Client: The target is a viral minor tail protein: MAVFKKTEIVDGRQFTGGAQNGTNLVQWILSGGGQAMWYSAYRKAPESIVLNRSISPLGFDKVYVGDWIIRKQDGEFIALRPQDLDSEGYEIQ

The starting nanobody is: QVQLVESGGGLVQAGGSLRLSCAVSGRILSINNMGWFRQAPGKEREFVATIKWSDGSTLYADSVKGRFTISRDTAKNMVFLQMNSLKIEDTALYYCAVVALQLDEEDGRRYAMTYWGQGTQVTVSS

Here is the predicted structure of the unmutated complex.
């Protein structure tokens, strides 16, 4: 019996906060065929990116400062908390 | 409220040139990027080119590098796409897009999103 492992390299960017970073992420996602919006903090709601995803129950996922946005090989954009990177099989190069 | 108006599409022979224009109007705080996308029948919409508003830096899809040039007029909030050496494969509906920072008039919150034009048809014949 043979056991195989396949590794893929993907582009990921961290949401570090602020209008410039948030807007640059929206543009990066757009250029890659995704859709997103950035929102400043408001009252008790923290700063966020709304990442459109058709498979999510609401049609989107929220991305908070510190989270990573990853463009998968199939072109889909996903978001992962930093603590979930290892368990999801991601390693920063 | 925010409107993008494309123009300059049409029918052109292979090897020919066209120049697309897009103007942004309406209330916005600032433009981050403007760009062009295209969609051929039966295909997914694809990125063509973008230009960063702050410094004019550009990014192109590999399929158009060397043939297409994006440029901007910051005074008029316009973006242009000069398309040279056109191929039949360039036939598509071409969309202008803008990534813009906005102010929500109800609550004063800032946000950034993408606005799209209606598209202008480019048809390249042999």
């Amino acid at each position: 019996m043979a056991v195989f492992k396949k590794t893929e390299i993907v582009d990921g960017r961290q949401f570090t906060g602020g209008a410039q970073n948030g807007t640059n992420l929206v543009q990066w996602i757009l250029s890659g065929g995704g859709q997103a919006m950035w929102y400043s903090a408001y009252r008790k709601a923290p700063e966020s990116i709304v990442l459109n995803r058709s498979i999510s129950p609401l049609g989107f996922d929220k991305v908070y400062v510190g989270d990573w946005i990853i463009r998968k090989q199939d072109g889909e954009f996903i978001a992962l908390r930093p603590q979930d990177l290892d368990s999801e099989g991601y390693e920063i190069q | 409220q925010v409107q993008l108006v494309e123009s300059g599409g049409g029918l052109v022979q292979a090897g020919g040139s066209l120049r697309l224009s897009c103007a942004v109007s309406g209330r916005i705080l600032s433009i981050n990027n403007m760009g062009w996308f295209r969609q051929a029948p039966g295909k997914e919409r694809e990125f063509v080119a973008t230009i960063k508003w702050s410094d004019g830096s550009t990014l192109y899809a590999d399929s158009v590098k060397g043939r297409f040039t994006i440029s901007r007029d910051t005074a008029k909030n316009m973006v242009f796409l000069q398309m040279n050496s056109l191929k039949i494969e360039d036939t598509a509906l071409y969309y202008c897009a803008v990534v813009a920072l906005q102010l929500d008039e109800e609550d004063g919150r800032r946000y950034a999103m993408t606005y799209w034009g209606q598209g202008t048809q480019v048809t390249v014949s042999s």

Where do they meet?

Consultant: The structures, and the effect of each replacement, are inferred from computer predictions rather than measured. Numbering is sequential along each chain, with no antibody scheme. The binder's CDR1, CDR2, CDR3 and framework all meet a helical stretch of the target that includes T23, N24, Q27 and L30. CDR3 also runs beside the target's strand at M37, W38 and Y39, reaching a loop at S40 and Y42. The starting design is our incumbent, the best so far, against which a candidate is judged.

Client: The binder's T114, in CDR3, rests against target L30. What does T114→V do?

Consultant: That candidate is expected to be a much weaker binder, and it has no reliable pose. Valine is about the size of threonine, so losing the hydroxyl may matter, though the contacts don't show why.

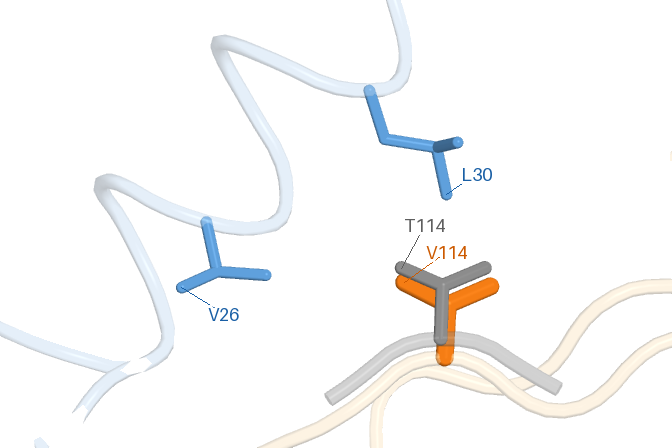
T114→V near target V26 and L30, with the old side chain gray, the new one orange and target residues blue. These views use one predicted model apiece and draw its polar contacts as dashes; a bond that most other predictions lack is treated as absent in the text.

Client: And T114→Y, at the same contact with target L30?

Consultant: A far weaker binder is expected here too, with its placement uncertain. Tyrosine has a hydroxyl, but on a large ring that may not fit.

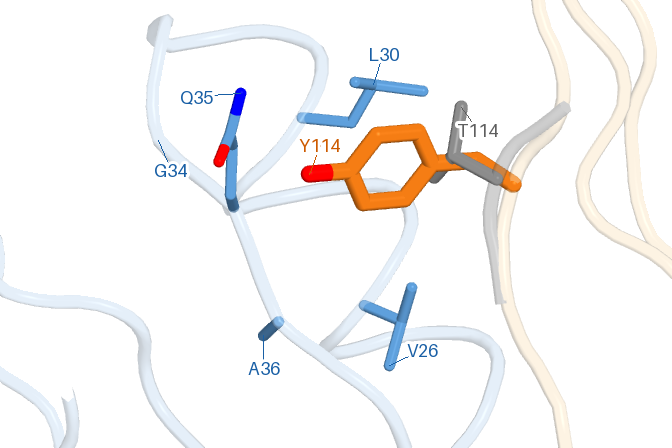
T114→Y beside target V26, L30 and A36.

Client: R110 in CDR3 touches target W38 and hydrogen-bonds through its backbone to S40. What about R110→E?

Consultant: Predicted binding is about the same, so the incumbent stays. Glutamate retains those contacts despite the reversed charge, suggesting that this position works mainly through its backbone.

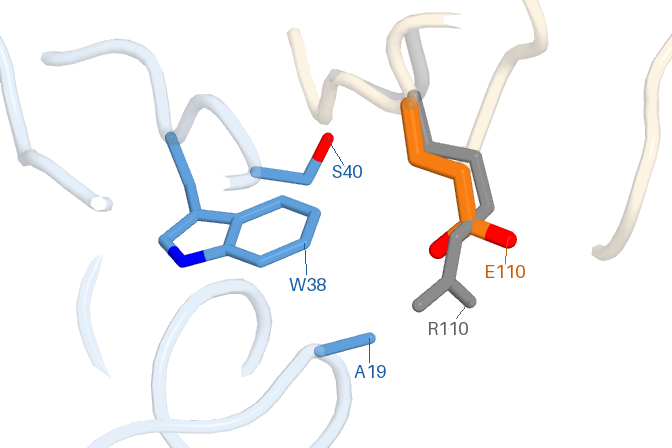
R110→E with target A19, W38 and S40.

Client: L101 in CDR3 also lies against target W38. How does L101→D fare?

Consultant: It is expected to be a much weaker binder. No trustworthy pose emerges, but a short, charged side chain is probably a poor substitute for leucine against an aromatic ring.

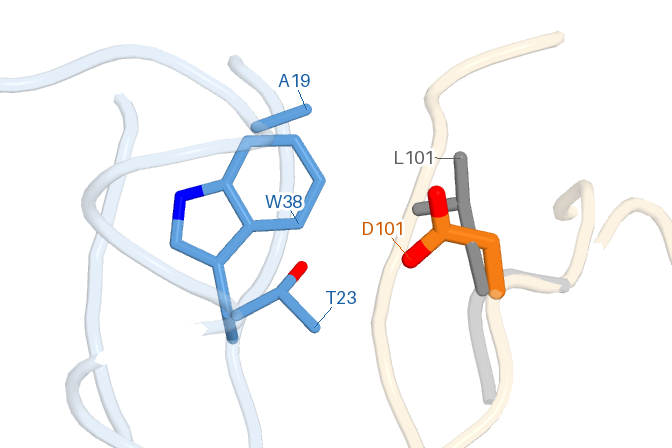
L101→D, overlaid on the earlier pose, near target A19, T23 and W38.

Client: In CDR1, N33 contacts target Q27. What happens with N33→Y?

Consultant: This candidate is expected to be a stronger binder and becomes the incumbent. Y33 still meets Q27, and it also packs against target N24 and hydrogen-bonds to it, so its longer reach likely helps. Elsewhere, binder T50 gains packing against target Q27, while binder N32 loses its hydrogen bond to target N24 and binder A112 loses contact with target T23.

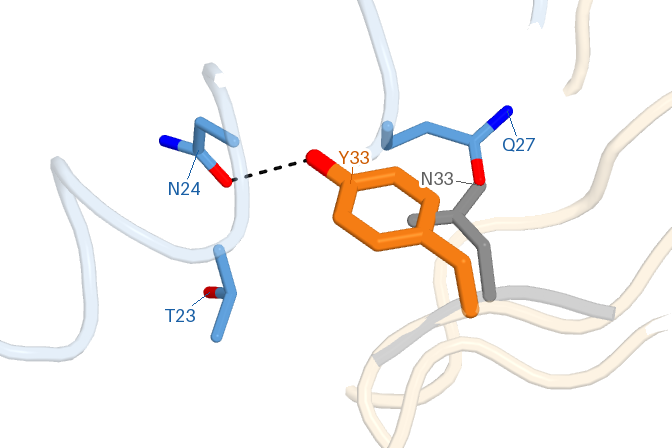
N33→Y beside target T23, N24 and Q27.

Client: With Y33 carried forward, what about T114→N, where threonine meets target L30?

Consultant: The expectation is a far weaker binder. Asparagine still touches L30, though binder T50 no longer packs against target Q27. Polarity alone seems insufficient, and threonine's branched shape may matter too.

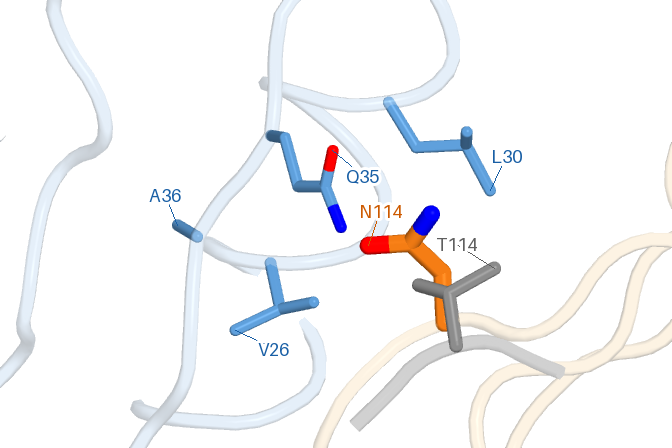
T114→N among target V26, L30, Q35 and A36.

Client: The binder's Y33 lies against target N24 and Q27 and hydrogen-bonds to N24. What does Y33→F do?

Consultant: It gives what is expected to be a much weaker binder. Phenylalanine keeps the packing but loses the hydrogen bond. Since only the hydroxyl is removed, that bond is probably central to tyrosine's advantage.

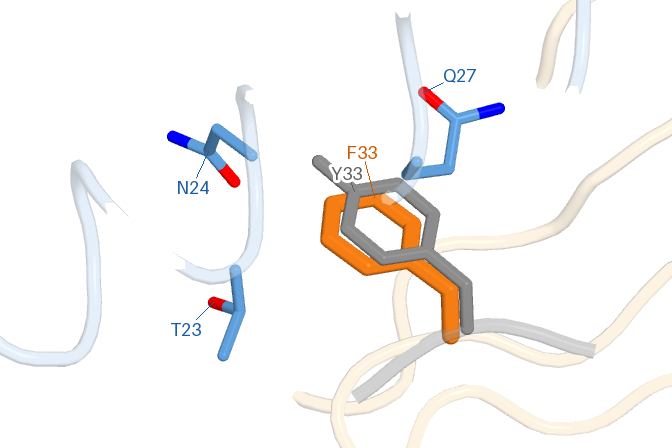
Y33→F with target T23, N24 and Q27.

Client: R109 in CDR3 lies against target Y39 and Y42. How about R109→W?

Consultant: A much weaker binder is predicted, with no dependable pose. A rigid indole may be unable to settle against those tyrosines as flexible, positively charged arginine can.

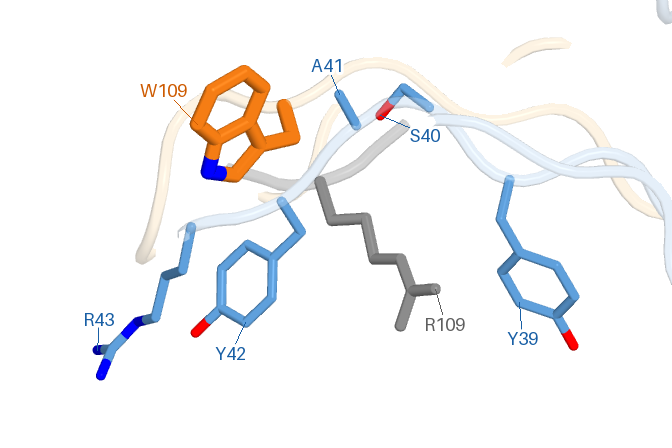
R109→W near target Y39, S40 and Y42.

Client: M113 in CDR3 touches target M37. What comes of M113→L?

Consultant: It is expected to be a stronger binder, so the incumbent now carries Y33 and L113. Leucine touches the same M37, and the contacts don't explain the gain. Perhaps a less flexible hydrophobic side chain costs less to hold in place.

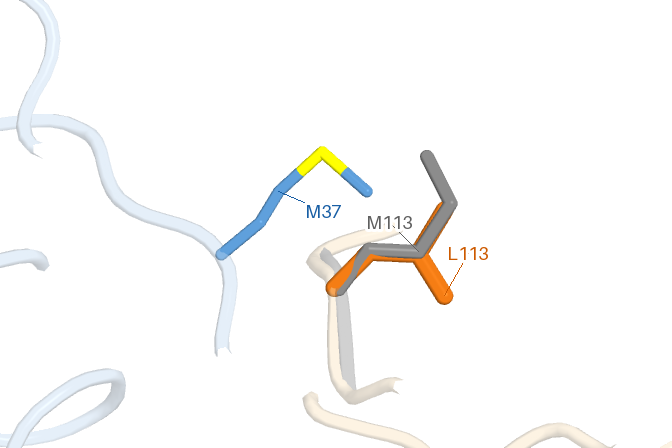
M113→L beside target M37.

Client: A112 in CDR3 rests on target W38, and their backbones share a hydrogen bond. What about A112→W?

Consultant: Expect a far weaker binder. The candidate cannot be placed with confidence. With the backbones so close, there is probably little room for tryptophan.

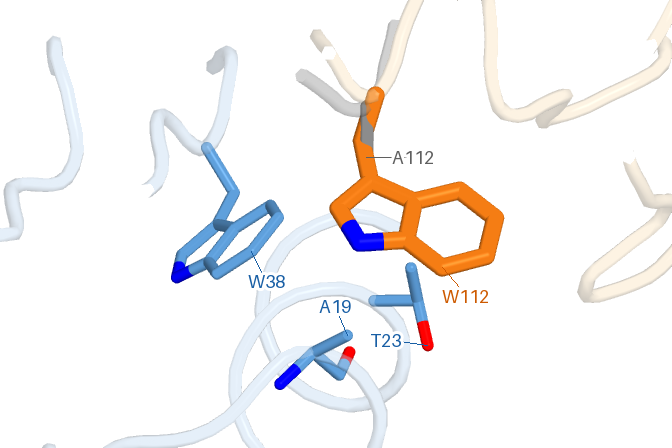
A112→W, overlaid on the earlier pose, with target A19, T23 and W38.

Client: And A112→R, at that same pairing with target W38?

Consultant: This is also expected to be a much weaker binder, without a settled pose. Arginine can bend, but it likely brings too much length, as well as a charge, into a close fit.

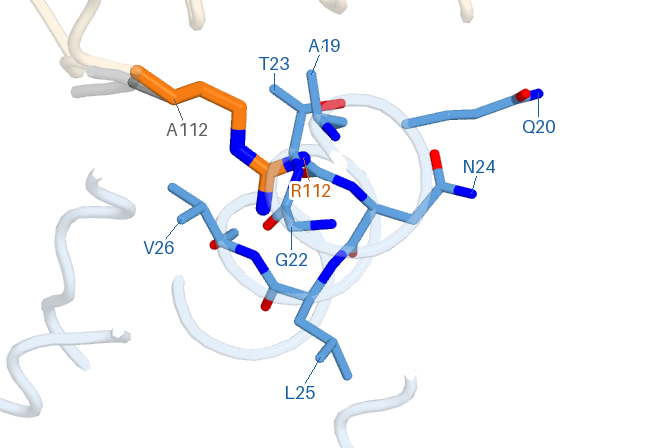
A112→R, overlaid on the earlier pose, near target A19, T23 and V26.

Client: What does T114→R do where the binder meets target L30?

Consultant: The prediction is a far weaker binder, and its contacts are uncertain. A long, charged side chain seems ill suited to this hydrophobic spot on the helix.

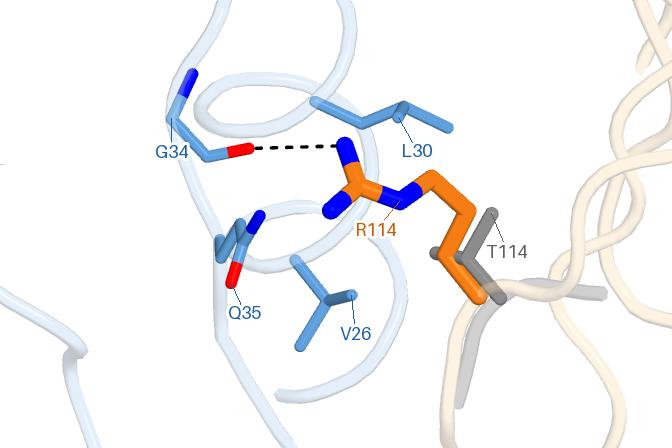
T114→R beside target V26, L30 and Q35.

Client: In this incumbent, R109 touches target Y39 and Y42 and hydrogen-bonds to the backbone of S40. How does R109→W fare here?

Consultant: Again it is expected to be a much weaker binder. This time tryptophan is modelled against both tyrosines, but the bond to S40 is gone. Aromatic packing apparently cannot make up for arginine's polar interactions.

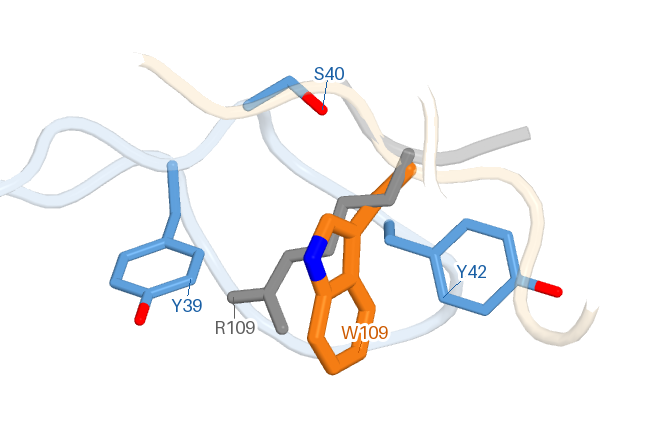
R109→W with target Y39, S40 and Y42.

Client: What about L101→K, replacing the binder's leucine against target W38?

Consultant: A far weaker binder is expected, with no reliable arrangement of the complex. As aspartate also fares poorly, charge of either sign seems unwelcome here.

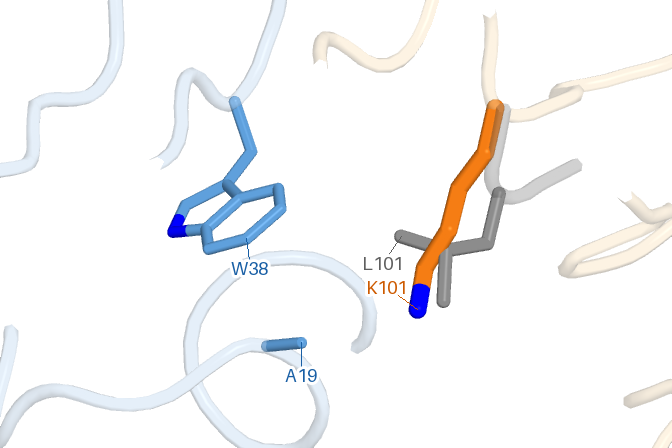
L101→K near target A19 and W38.

Client: V99 in CDR3 sits against target V26 and Q27. What follows from V99→W?

Consultant: That candidate is expected to be a much weaker binder. Its pose is unresolved, but tryptophan plausibly crowds the helix where compact valine fits.

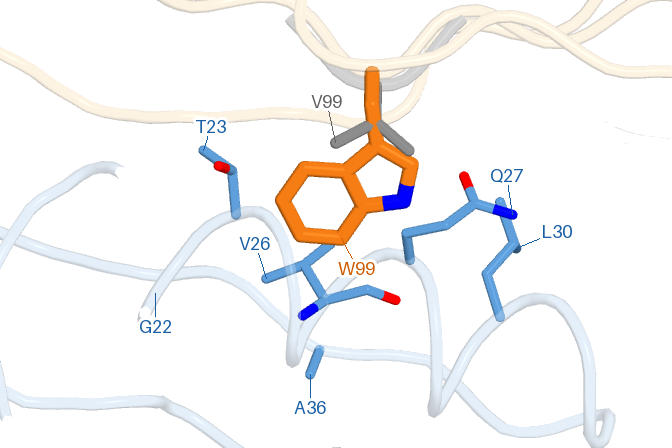
V99→W, overlaid on the earlier pose, among target T23, V26, Q27 and L30.

Client: And L101→F, at the binder's contact with target W38?

Consultant: It too is predicted to be a far weaker binder. Phenylalanine keeps W38 and adds target A19 and T23, while binder V99 loses contact with target Q27. The larger ring may disturb the neighboring fit, so touching more residues need not help.

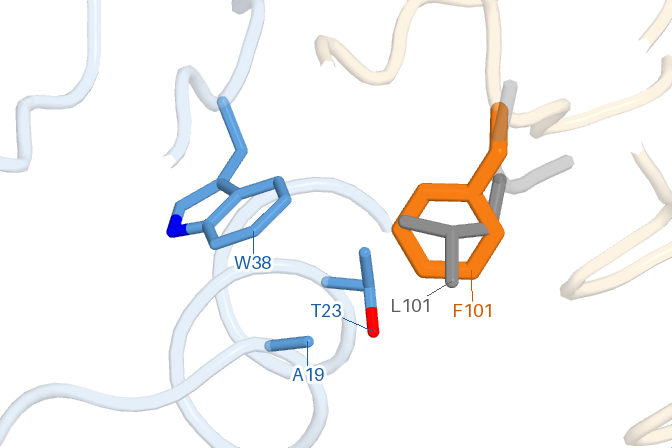
L101→F beside target A19, T23 and W38.

Client: How about A112→M, where the binder's alanine pairs with target W38?

Consultant: The expected result is a much weaker binder, with no convincing pose. Even a flexible, uncharged replacement does poorly, which points to size as the likely limit.

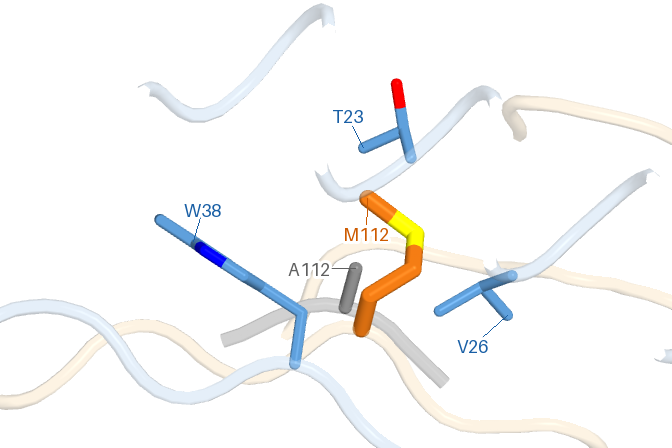
A112→M near target T23, V26 and W38.

Client: Which design comes out best overall?

Consultant: The one carrying N33→Y/M113→L, which is expected to be a much stronger binder than the start and has a confidently predicted interface. Its sequence is: QVQLVESGGGLVQAGGSLRLSCAVSGRILSINYMGWFRQAPGKEREFVATIKWSDGSTLYADSVKGRFTISRDTAKNMVFLQMNSLKIEDTALYYCAVVALQLDEEDGRRYALTYWGQGTQVTVSS

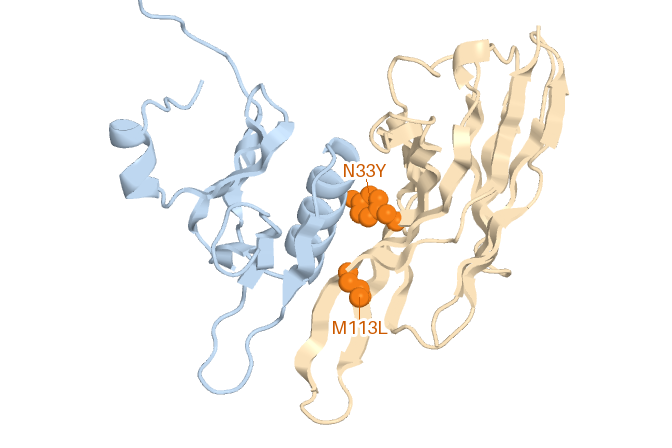
The whole final complex, with the target pale blue, the binder pale orange and the N33→Y/M113→L side chains as orange spheres.

Client: So what does this target want from a binder?

Consultant: Along the target's strand and loop, the predictions favor a closely fitted CDR3, with binder A112 and R110 making backbone hydrogen bonds to target W38 and S40. Position 112 seems to need a small side chain, whereas 110 tolerates glutamate. They also favor leucine at 101 against target W38, leucine at 113 against target M37, and arginine at 109 beside target Y39 and Y42.

On the helix, they favor tyrosine at binder position 33, hydrogen-bonded to target N24, compact valine at 99 against target V26 and Q27, and small, branched, polar threonine at 114 against target L30. The binder's N32, F37, F47, T50, D107, Y111 and W116 also make contact, but their preferences are untested.

The predictions argue against bulk at 99 and 112, charge or phenylalanine at 101, tryptophan at 109, removing the hydroxyl at 33, and exchanging threonine at 114, even for a residue of similar size.